Client: How does a nanobody grip a surface where greasy side chains lie among charged ones, and where exposed backbone needs hydrogen-bond partners once water is displaced? That is the problem at this site on GTP cyclohydrolase 1 from Bacteroides fragilis.

Target: MLEKEEIISPALEDLKNHYRSIITLLGEDAEREGLLKTPERVAKAMLTLTKGYHMDPHEVLRSAKFQEEYSQMVIVKDIDFFSLCEHHMLPFYGKAHVAYIPNGYITGLSKIARVVDIFSHRLQVQERMTLQIKECIQETLNPLGVMVVVEAKHMCMQMRGVEKQNSVTTTSDFTGAFNQAKTREEFMNLIRQR

Starting nanobody: QVQLQESGGGLVQPGGSLRLSCAASGYISIGAVMNWVRQAPGEGREWVSGIIWNTGKIYYADSVKGRFTIARDNVKNTLYLLMDSLKSDDTAVYYCAREAFELDDDELKVYWGQGTQVTVSS

Computed backbone of the complex, before any changes:
Amino acid sequence: MLEKEEIISPALEDLKNHYRSIITLLGEDAEREGLLKTPERVAKAMLTLTKGYHMDPHEVLRSAKFQEEYSQMVIVKDIDFFSLCEHHMLPFYGKAHVAYIPNGYITGLSKIARVVDIFSHRLQVQERMTLQIKECIQETLNPLGVMVVVEAKHMCMQMRGVEKQNSVTTTSDFTGAFNQAKTREEFMNLIRQR
Amino acid sequence: QVQLQESGGGLVQPGGSLRLSCAASGYISIGAVMNWVRQAPGEGREWVSGIIWNTGKIYYADSVKGRFTIARDNVKNTLYLLMDSLKSDDTAVYYCAREAFELDDDELKVYWGQGTQVTVSS
């Protein structure tokens, strides 16, 4: 059976109708020219921004899993991401830094970045995103250790009530060999290079 | 890539019932919309029913409302269509279809199973 690139369910149209209702309930005229296409644009944008729900990050890592004796720290730093905070559905964005110490298996470097993309394209909390990235890598590659650092600005703090425009929130999580402070210090020094 | 395999089709008399199954290989996409689509001989495809996999939100075509029931089993990775009060114009090949987003393309795409034949005749 050939794959077809068409939307077949009413789910997208249902989503458009909900956004049309939101516009009206906010007090705007959903039929004015500037807003006529907005329900469609927002519905499609939201599907793009939450597309990580359609993907299995474990399979992404497995697809490029290679048996290899390399045993030193592998670091992928400065991975740009955008995500939606589940509290208000407003953006938070920044950089993720990921390291693992292989234990017989490595994965493609681009797959690490794609795992970050998958988890960030969901309704998220920064702390949970950090945990999920770490757990996915640990479970799939069974490395000697994993460490994940996420640095982000939160637009809910910038746009709602708090208005802390330059604040950066940092979260980290780790396993295994990274329980040793010296190992964590090595990683932190490498991601802070200027 | 998830593979889809339908089963449960067959020959049944009008007023009868059938239960279709669609087994998915691999992990279930939590954001996917899983669908039943049918195609009668010489006709275009007709969307029948869909369910948002993780949340269980259900949609039916008007032509099957009250007669067909869609269900899923997250543990078995299986989609079901329970068809009651079957009519001769329900005769078609029934396809399982997964509607999911591709990260690289930024597009919803549809992945089809092989289909199972349902024939309603006396």
């Amino acid at each position: 059976m050939l794959e077809k690139e068409e939307i077949i369910s009413p789910a997208l149209e249902d989503l458009k109708n909900h956004y049309r209702s939101i516009i009206t309930l906010l007090g705007e005229d959903a039929e004015r020219e500037g807003l006529l296409k907005t329900p469609e644009r927002v519905a499609k944008a939201m599907l793009t921004l939450t597309k990580g729900y359609h993907m299995d990050p474990h399979e992404v890592l497995r697809s490029a899993k290679f048996q290899e004796e390399y045993s030193q720290m592998v670091i992928v730093k400065d991975i740009d991401f955008f995500s939606l905070c589940e509290h208000h559905m407003l953006p938070f964005y920044g950089k993720a830094h990921v390291a693992y110490i292989p234990n017989g298996y490595i994965t493609g470097l681009s797959k690490i970045a794609r795992v970050v993309d998958i988890f960030s394209h969901r309704l998220q909390v920064q702390e949970r995103m950090t945990l999920q990235i770490k757990e996915c890598i640990q479970e799939t590659l069974n490395p000697l250790g994993v460490m994940v650092v996420v640095e982000a600005k939160h637009m809910c703090m910038q746009m709602r009530g708090v208005e802390k425009q330059n604040s950066v929130t940092t979260t980290s999580d780790f396993t295994g060999a990274f329980n040793q402070a010296k190992t964590r210090e090595e990683f932190m020094n490498l991601i802070r290079q200027r | 890539q998830v593979q889809l395999q339908e089963s449960g089709g067959g020959l049944v008399q009008p007023g009868g019932s059938l239960r279709l199954s669609c087994a998915a290989s691999g992990y279930i996409s939590i954001g996917a919309v899983m669908n039943w689509v049918r195609q009668a001989p010489g006709e275009g495809r007709e969307w029948v029913s869909g369910i948002i996999w993780n949340t269980g939100k259900i949609y039916y075509a008007d032509s099957v409302k009250g007669r067909f029931t869609i269900a899923r089993d997250n543990v078995k990775n299986t989609l079901y269509l329970l068809m009651d009060s079957l009519k001769s114009d329900d005769t078609a090949v029934y396809y399982c279809a997964r509607e999911a987003f591709e990260l690289d393309d930024d597009e919803l795409k549809v992945y089809w199973g092989q289909g199972t034949q349902v024939t309603v005749s006396s």

Consultant: Every structure and binding change here is a computed prediction, not a measurement.

Client: The first replacement in the binder is Val110 to Thr, in CDR3. Valine touches target Ile8 and forms a backbone hydrogen bond with Lys4.

Consultant: Predicted binding is essentially unchanged, so valine stays. Threonine trades those contacts for a hydrogen bond to the target's Glu6 backbone, perhaps an even exchange.

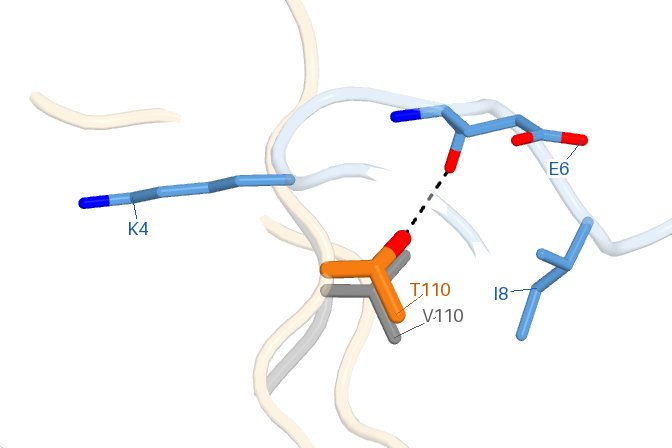
Val110 to Thr near target Lys4, Glu6 and Ile8, with the old side chain gray, the new one orange and target residues blue. Here and below, any dashes link polar atoms that lie close in one sampled model; only those that persist from model to model count as bonds in the text.

Client: What about Ile30 to Arg, Val33 to Phe and Ile58 to Thr? In CDR1, Ile30 meets target Tyr53 and Val33 grazes Ser9 and Ala11; CDR2's Ile58 has no steady contact.

Consultant: This variant is predicted to bind far more weakly. Arg30 approaches target Arg122, and Phe33 presses against target Ser9, Pro10 and Ala11. Charge repulsion or crowding could be responsible.

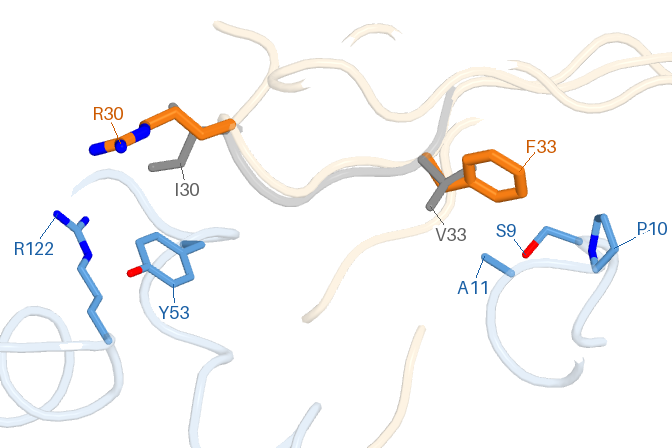
Ile30 to Arg and Val33 to Phe, with target Ser9, Pro10, Ala11, Tyr53 and Arg122.

Client: And Phe101 to Leu? This CDR3 ring lies against target Leu47, Thr48, Lys51 and His54.

Consultant: It is predicted to improve binding slightly, and the variant becomes the working design. Leucine keeps those partners except Thr48, which binder Asp106 now touches. A smaller hydrophobic group may fit this helix more comfortably.

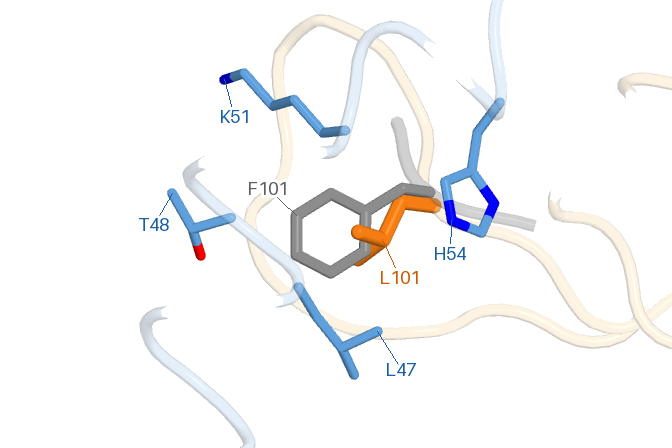
Phe101 to Leu beside target Leu47, Thr48, Lys51 and His54.

Client: Next come Lys57 to Asn, Leu101 to Tyr and Leu103 to Val. CDR2's Lys57 grazes target Asp14, Leu101 sits on that helix, and CDR3's Leu103 reaches target Met55, Arg114 and Ile118.

Consultant: Together they are predicted to impair binding greatly. Asn57 has no steady partner, Tyr101 hydrogen-bonds to target Thr48, and Val103 falls short of Arg114 and Ile118. Lost coverage or tyrosine's bulk may outweigh the new bond.

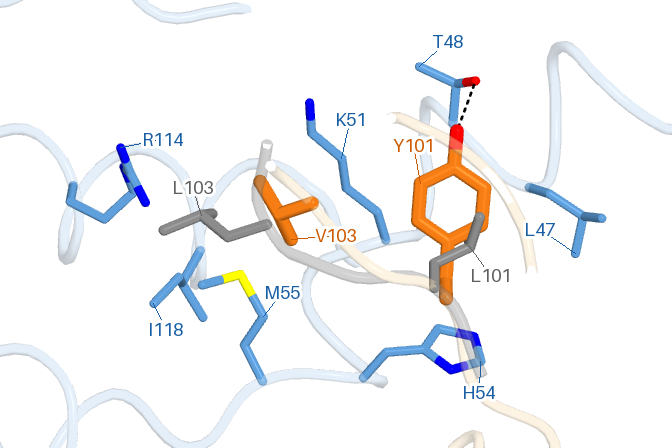
Leu101 to Tyr and Leu103 to Val, with target Thr48, Lys51, Met55, Arg114 and Ile118.

Client: How about Gly31 to Met with Ala97 to Met? In CDR1, Gly31 pairs backbone to backbone with target Tyr53; CDR3's Ala97 brushes target Ile8.

Consultant: The variant is predicted to bind much more weakly, and no reliable arrangement of the complex emerges. Either position may lack room for a long side chain.

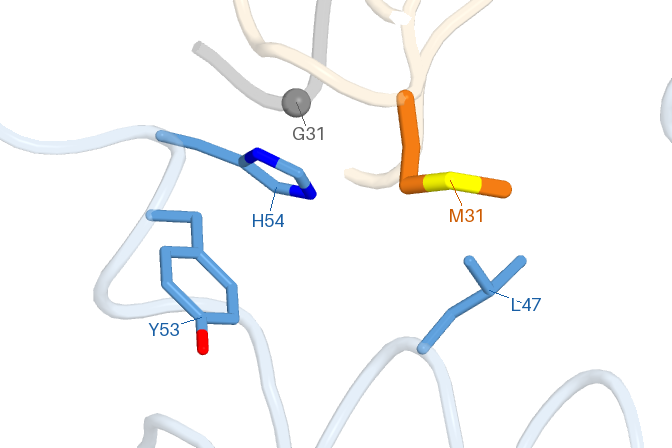
Gly31 to Met near target Leu47, Tyr53 and His54.

Client: What of Lys57 to Tyr, beside target Asp14, with Leu101 to Gln, where leucine touches target Leu47, Lys51 and His54?

Consultant: That pair is predicted to impair binding. Tyr57 still only grazes Asp14, while Gln101 loses Leu47. The missing hydrophobic contact is a plausible cause, though neither replacement is isolated.

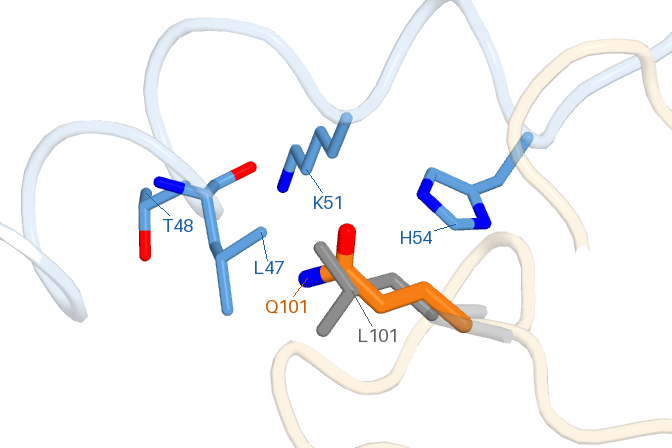
Leu101 to Gln beside target Leu47, Thr48, Lys51 and His54.

Client: Consider Ser29 to Gln, Glu99 to Val and Tyr111 to Leu. CDR1's Ser29 hydrogen-bonds to the target's His54 backbone. In CDR3, Glu99 bonds to target Ile8 and Ser9, and Tyr111 touches target Leu2.

Consultant: This variant is predicted to bind far more weakly. The binder shifts, Gln29 keeps its bond, and Leu111 has no steady contact. Val99 touches Ile8 but cannot supply the carboxylate's hydrogen bonds, which may be the main loss.

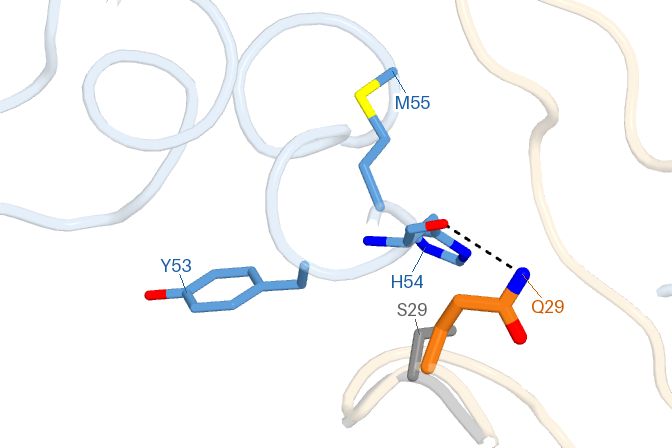
Ser29 to Gln with target Tyr53, His54 and Met55.

Client: And Glu99 to His with Leu101 to Trp? These alter the partners of target Ile8 and Ser9, and of the helix around Leu47.

Consultant: They are predicted to impair binding severely. The modelled placement is too uncertain to read contacts from, so disrupted hydrogen bonds and an oversized ring are only possibilities.

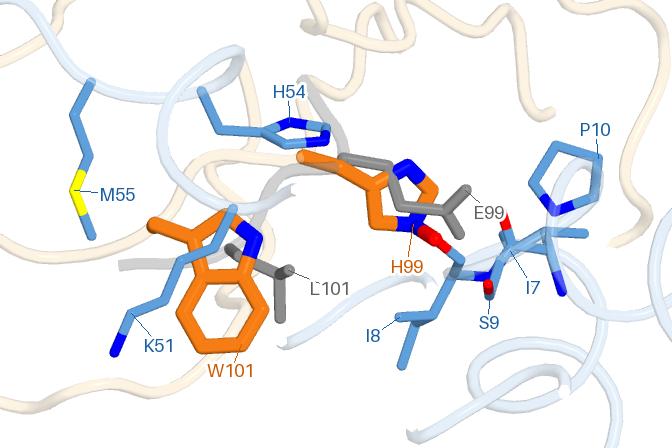
Glu99 to His and Leu101 to Trp, with target Ile8, Ser9, Lys51 and His54.

Client: What does Val110 to Thr do with Leu101 present? Valine still touches target Ile8.

Consultant: Predicted binding again holds about level, and the working design keeps valine. Thr110 retains Ile8 and bonds to the backbones of target Lys4 and Glu6, but losses elsewhere, including framework Trp47's contact with Ile8, may offset that.

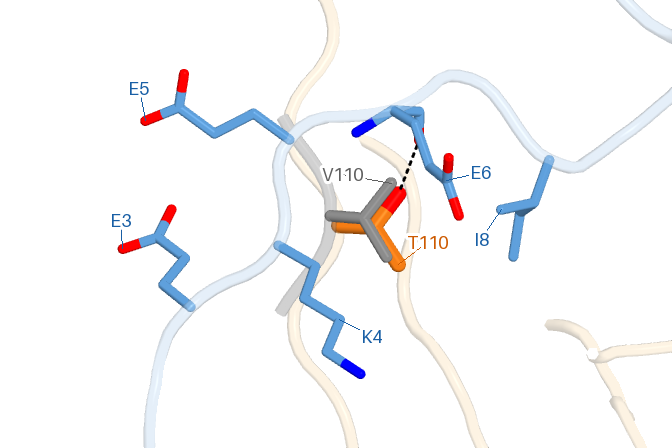
Val110 to Thr alongside target Glu3, Lys4, Glu5, Glu6 and Ile8.

Client: Take Ile30 to Ala, Leu101 to Thr and Asp104 to Ala. Ile30 rests on target Tyr53, Leu101 reaches target Leu47, and CDR3's Asp104 forms a salt bridge with target Arg114.

Consultant: The combination is predicted to bind more weakly. Positions 30 and 101 keep their backbone bonds, but those side-chain contacts all disappear, and any could account for the decline.

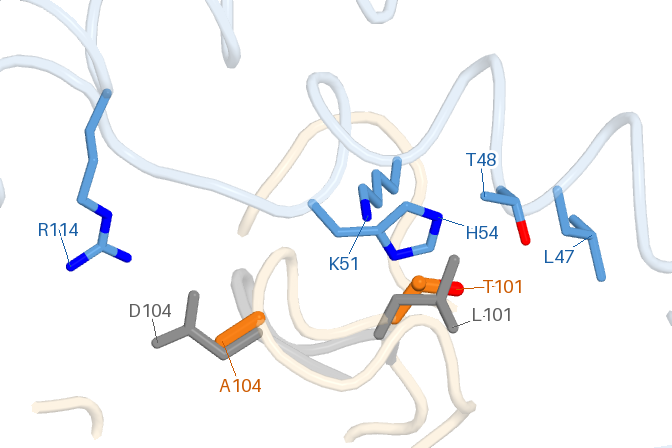
Leu101 to Thr and Asp104 to Ala, with target Leu47, Lys51, His54 and Arg114.

Client: What about Ser29 to Ala, Ile30 to Glu and Asp105 to Ser? Ser29 bonds to target His54 and Ile30 rests on Tyr53, while CDR3's Asp105 has no steady partner.

Consultant: These are predicted to improve binding, and all enter the working design. Ala29 touches His54 without the hydrogen bond, Glu30 keeps only the backbone bond to Tyr53, and Ser105 brushes target Lys51. The contacts do not explain the gain.

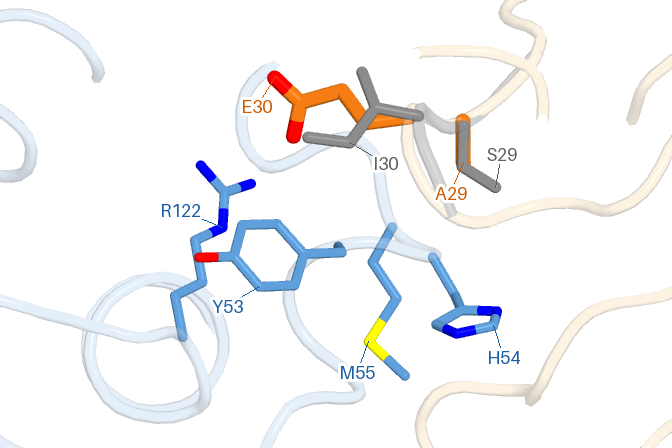
Ser29 to Ala and Ile30 to Glu, with target Tyr53, His54, Met55 and Arg122.

Client: And Leu103 to Phe with Val110 to Thr? Here the leucine side chain touches target Met55 and Arg114, and valine touches target Glu6 and Ile8.

Consultant: This variant is predicted to bind slightly more tightly, so both are carried forward. Phe103 spreads across target Lys51, Met55, Arg114, Asp117 and Ile118, while Thr110 bonds to the Glu6 backbone. Since threonine alone is neutral in earlier variants, the ring is the likelier contributor, perhaps by covering the carbon stems of charged residues along with their hydrophobic neighbors.

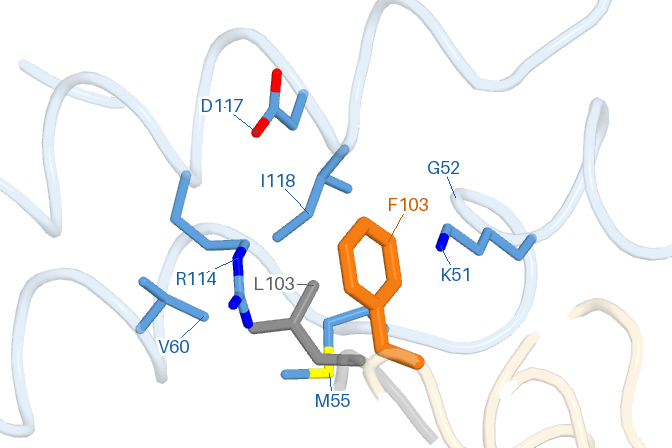
Leu103 to Phe among target Lys51, Met55, Arg114, Asp117 and Ile118.

Client: How do Gly31 to Thr and Asp106 to His fare? Gly31 bonds to the target's Tyr53 backbone; CDR3's Asp106 touches target Thr48 and forms a salt bridge with Lys51.

Consultant: They are predicted to impair binding greatly, leaving no trustworthy model of the complex. Threonine may crowd a close backbone approach, and histidine lacks the negative charge that suits Lys51.

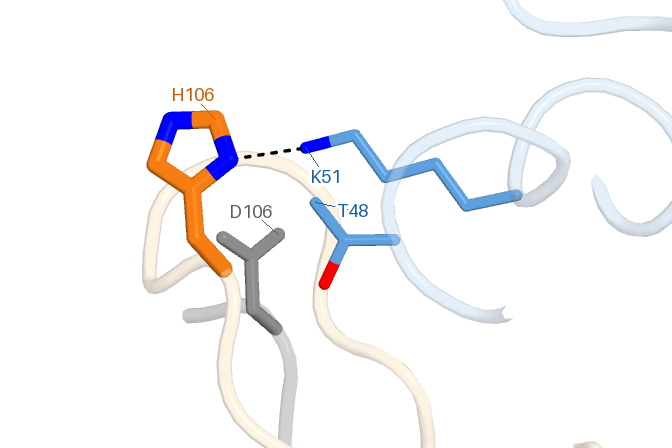
Asp106 to His beside target Thr48 and Lys51.

Client: What about Leu101 to Asn alone, at the contact with target Leu47, Lys51 and His54?

Consultant: It is predicted to bind more weakly. Asn101 meets target His54 and Met55 but leaves Leu47 and Lys51, and binder Phe103 also loses Lys51. A short polar amide probably cannot seat the loop on this helix as leucine does.

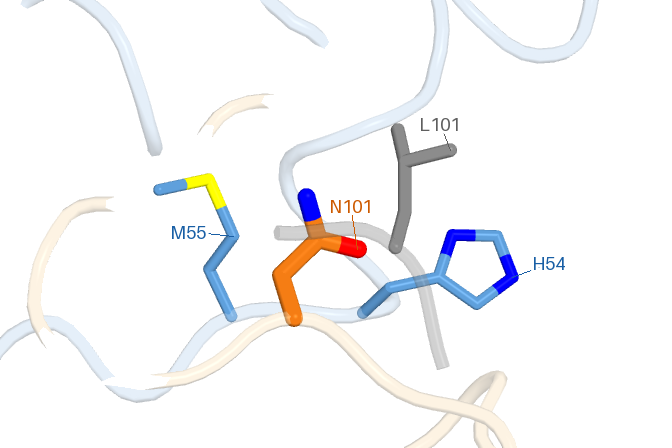
Leu101 to Asn near target His54 and Met55, with the old binder laid onto the new pose.

Client: And Phe103 to Gln with Asp106 to Ser? The ring covers the patch around target Met55 and Arg114, and the aspartate pairs with target Lys51.

Consultant: These are predicted to impair binding slightly and are not kept. Gln103 still touches Met55, Arg114 and Ile118 and adds a hydrogen bond to Arg114, which may cushion the loss of the salt bridge. Ser106 only skims target Glu5 and Thr48.

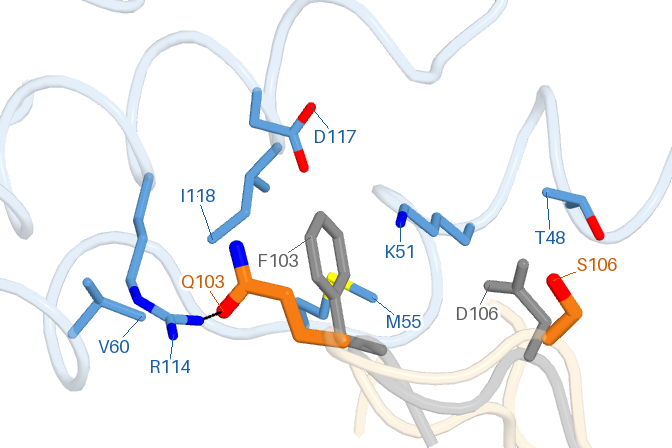
Phe103 to Gln and Asp106 to Ser, with target Thr48, Lys51, Met55, Arg114 and Ile118.

Client: Which design comes out best overall?

Consultant: The one carrying Ser29 to Ala, Ile30 to Glu, Phe101 to Leu, Leu103 to Phe, Asp105 to Ser and Val110 to Thr. It is predicted to bind far more tightly than the start, with a confidently modelled interface.

Final nanobody: QVQLQESGGGLVQPGGSLRLSCAASGYIAEGAVMNWVRQAPGEGREWVSGIIWNTGKIYYADSVKGRFTIARDNVKNTLYLLMDSLKSDDTAVYYCAREALEFDSDELKTYWGQGTQVTVSS

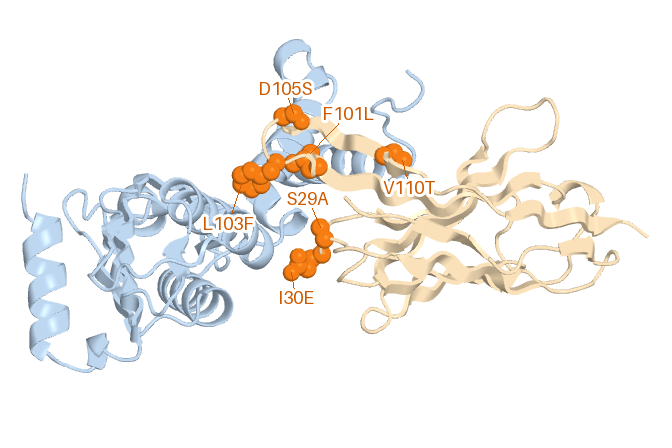
The whole final complex, with the target pale blue, the binder pale orange and side chains that differ from the start as orange spheres.

Client: So what does this target want from a binder?

Consultant: The predictions favor a medium-sized hydrophobic residue at binder position 101, against target Leu47, and a broad side chain such as phenylalanine at 103. Around them, they favor keeping the binder's acids: Glu99 for the target's Ile8 and Ser9 backbone, Asp104 for Arg114 and Asp106 for Lys51. In CDR1, Glu30 and Gly31 hold target Tyr53 through their backbones.

The clearest thing to avoid is a short polar residue at 101. Larger residues at 31, arginine at 30, tyrosine or tryptophan at 101, valine at 103 and removal of those acids also look unfavorable, though each appears only alongside other replacements.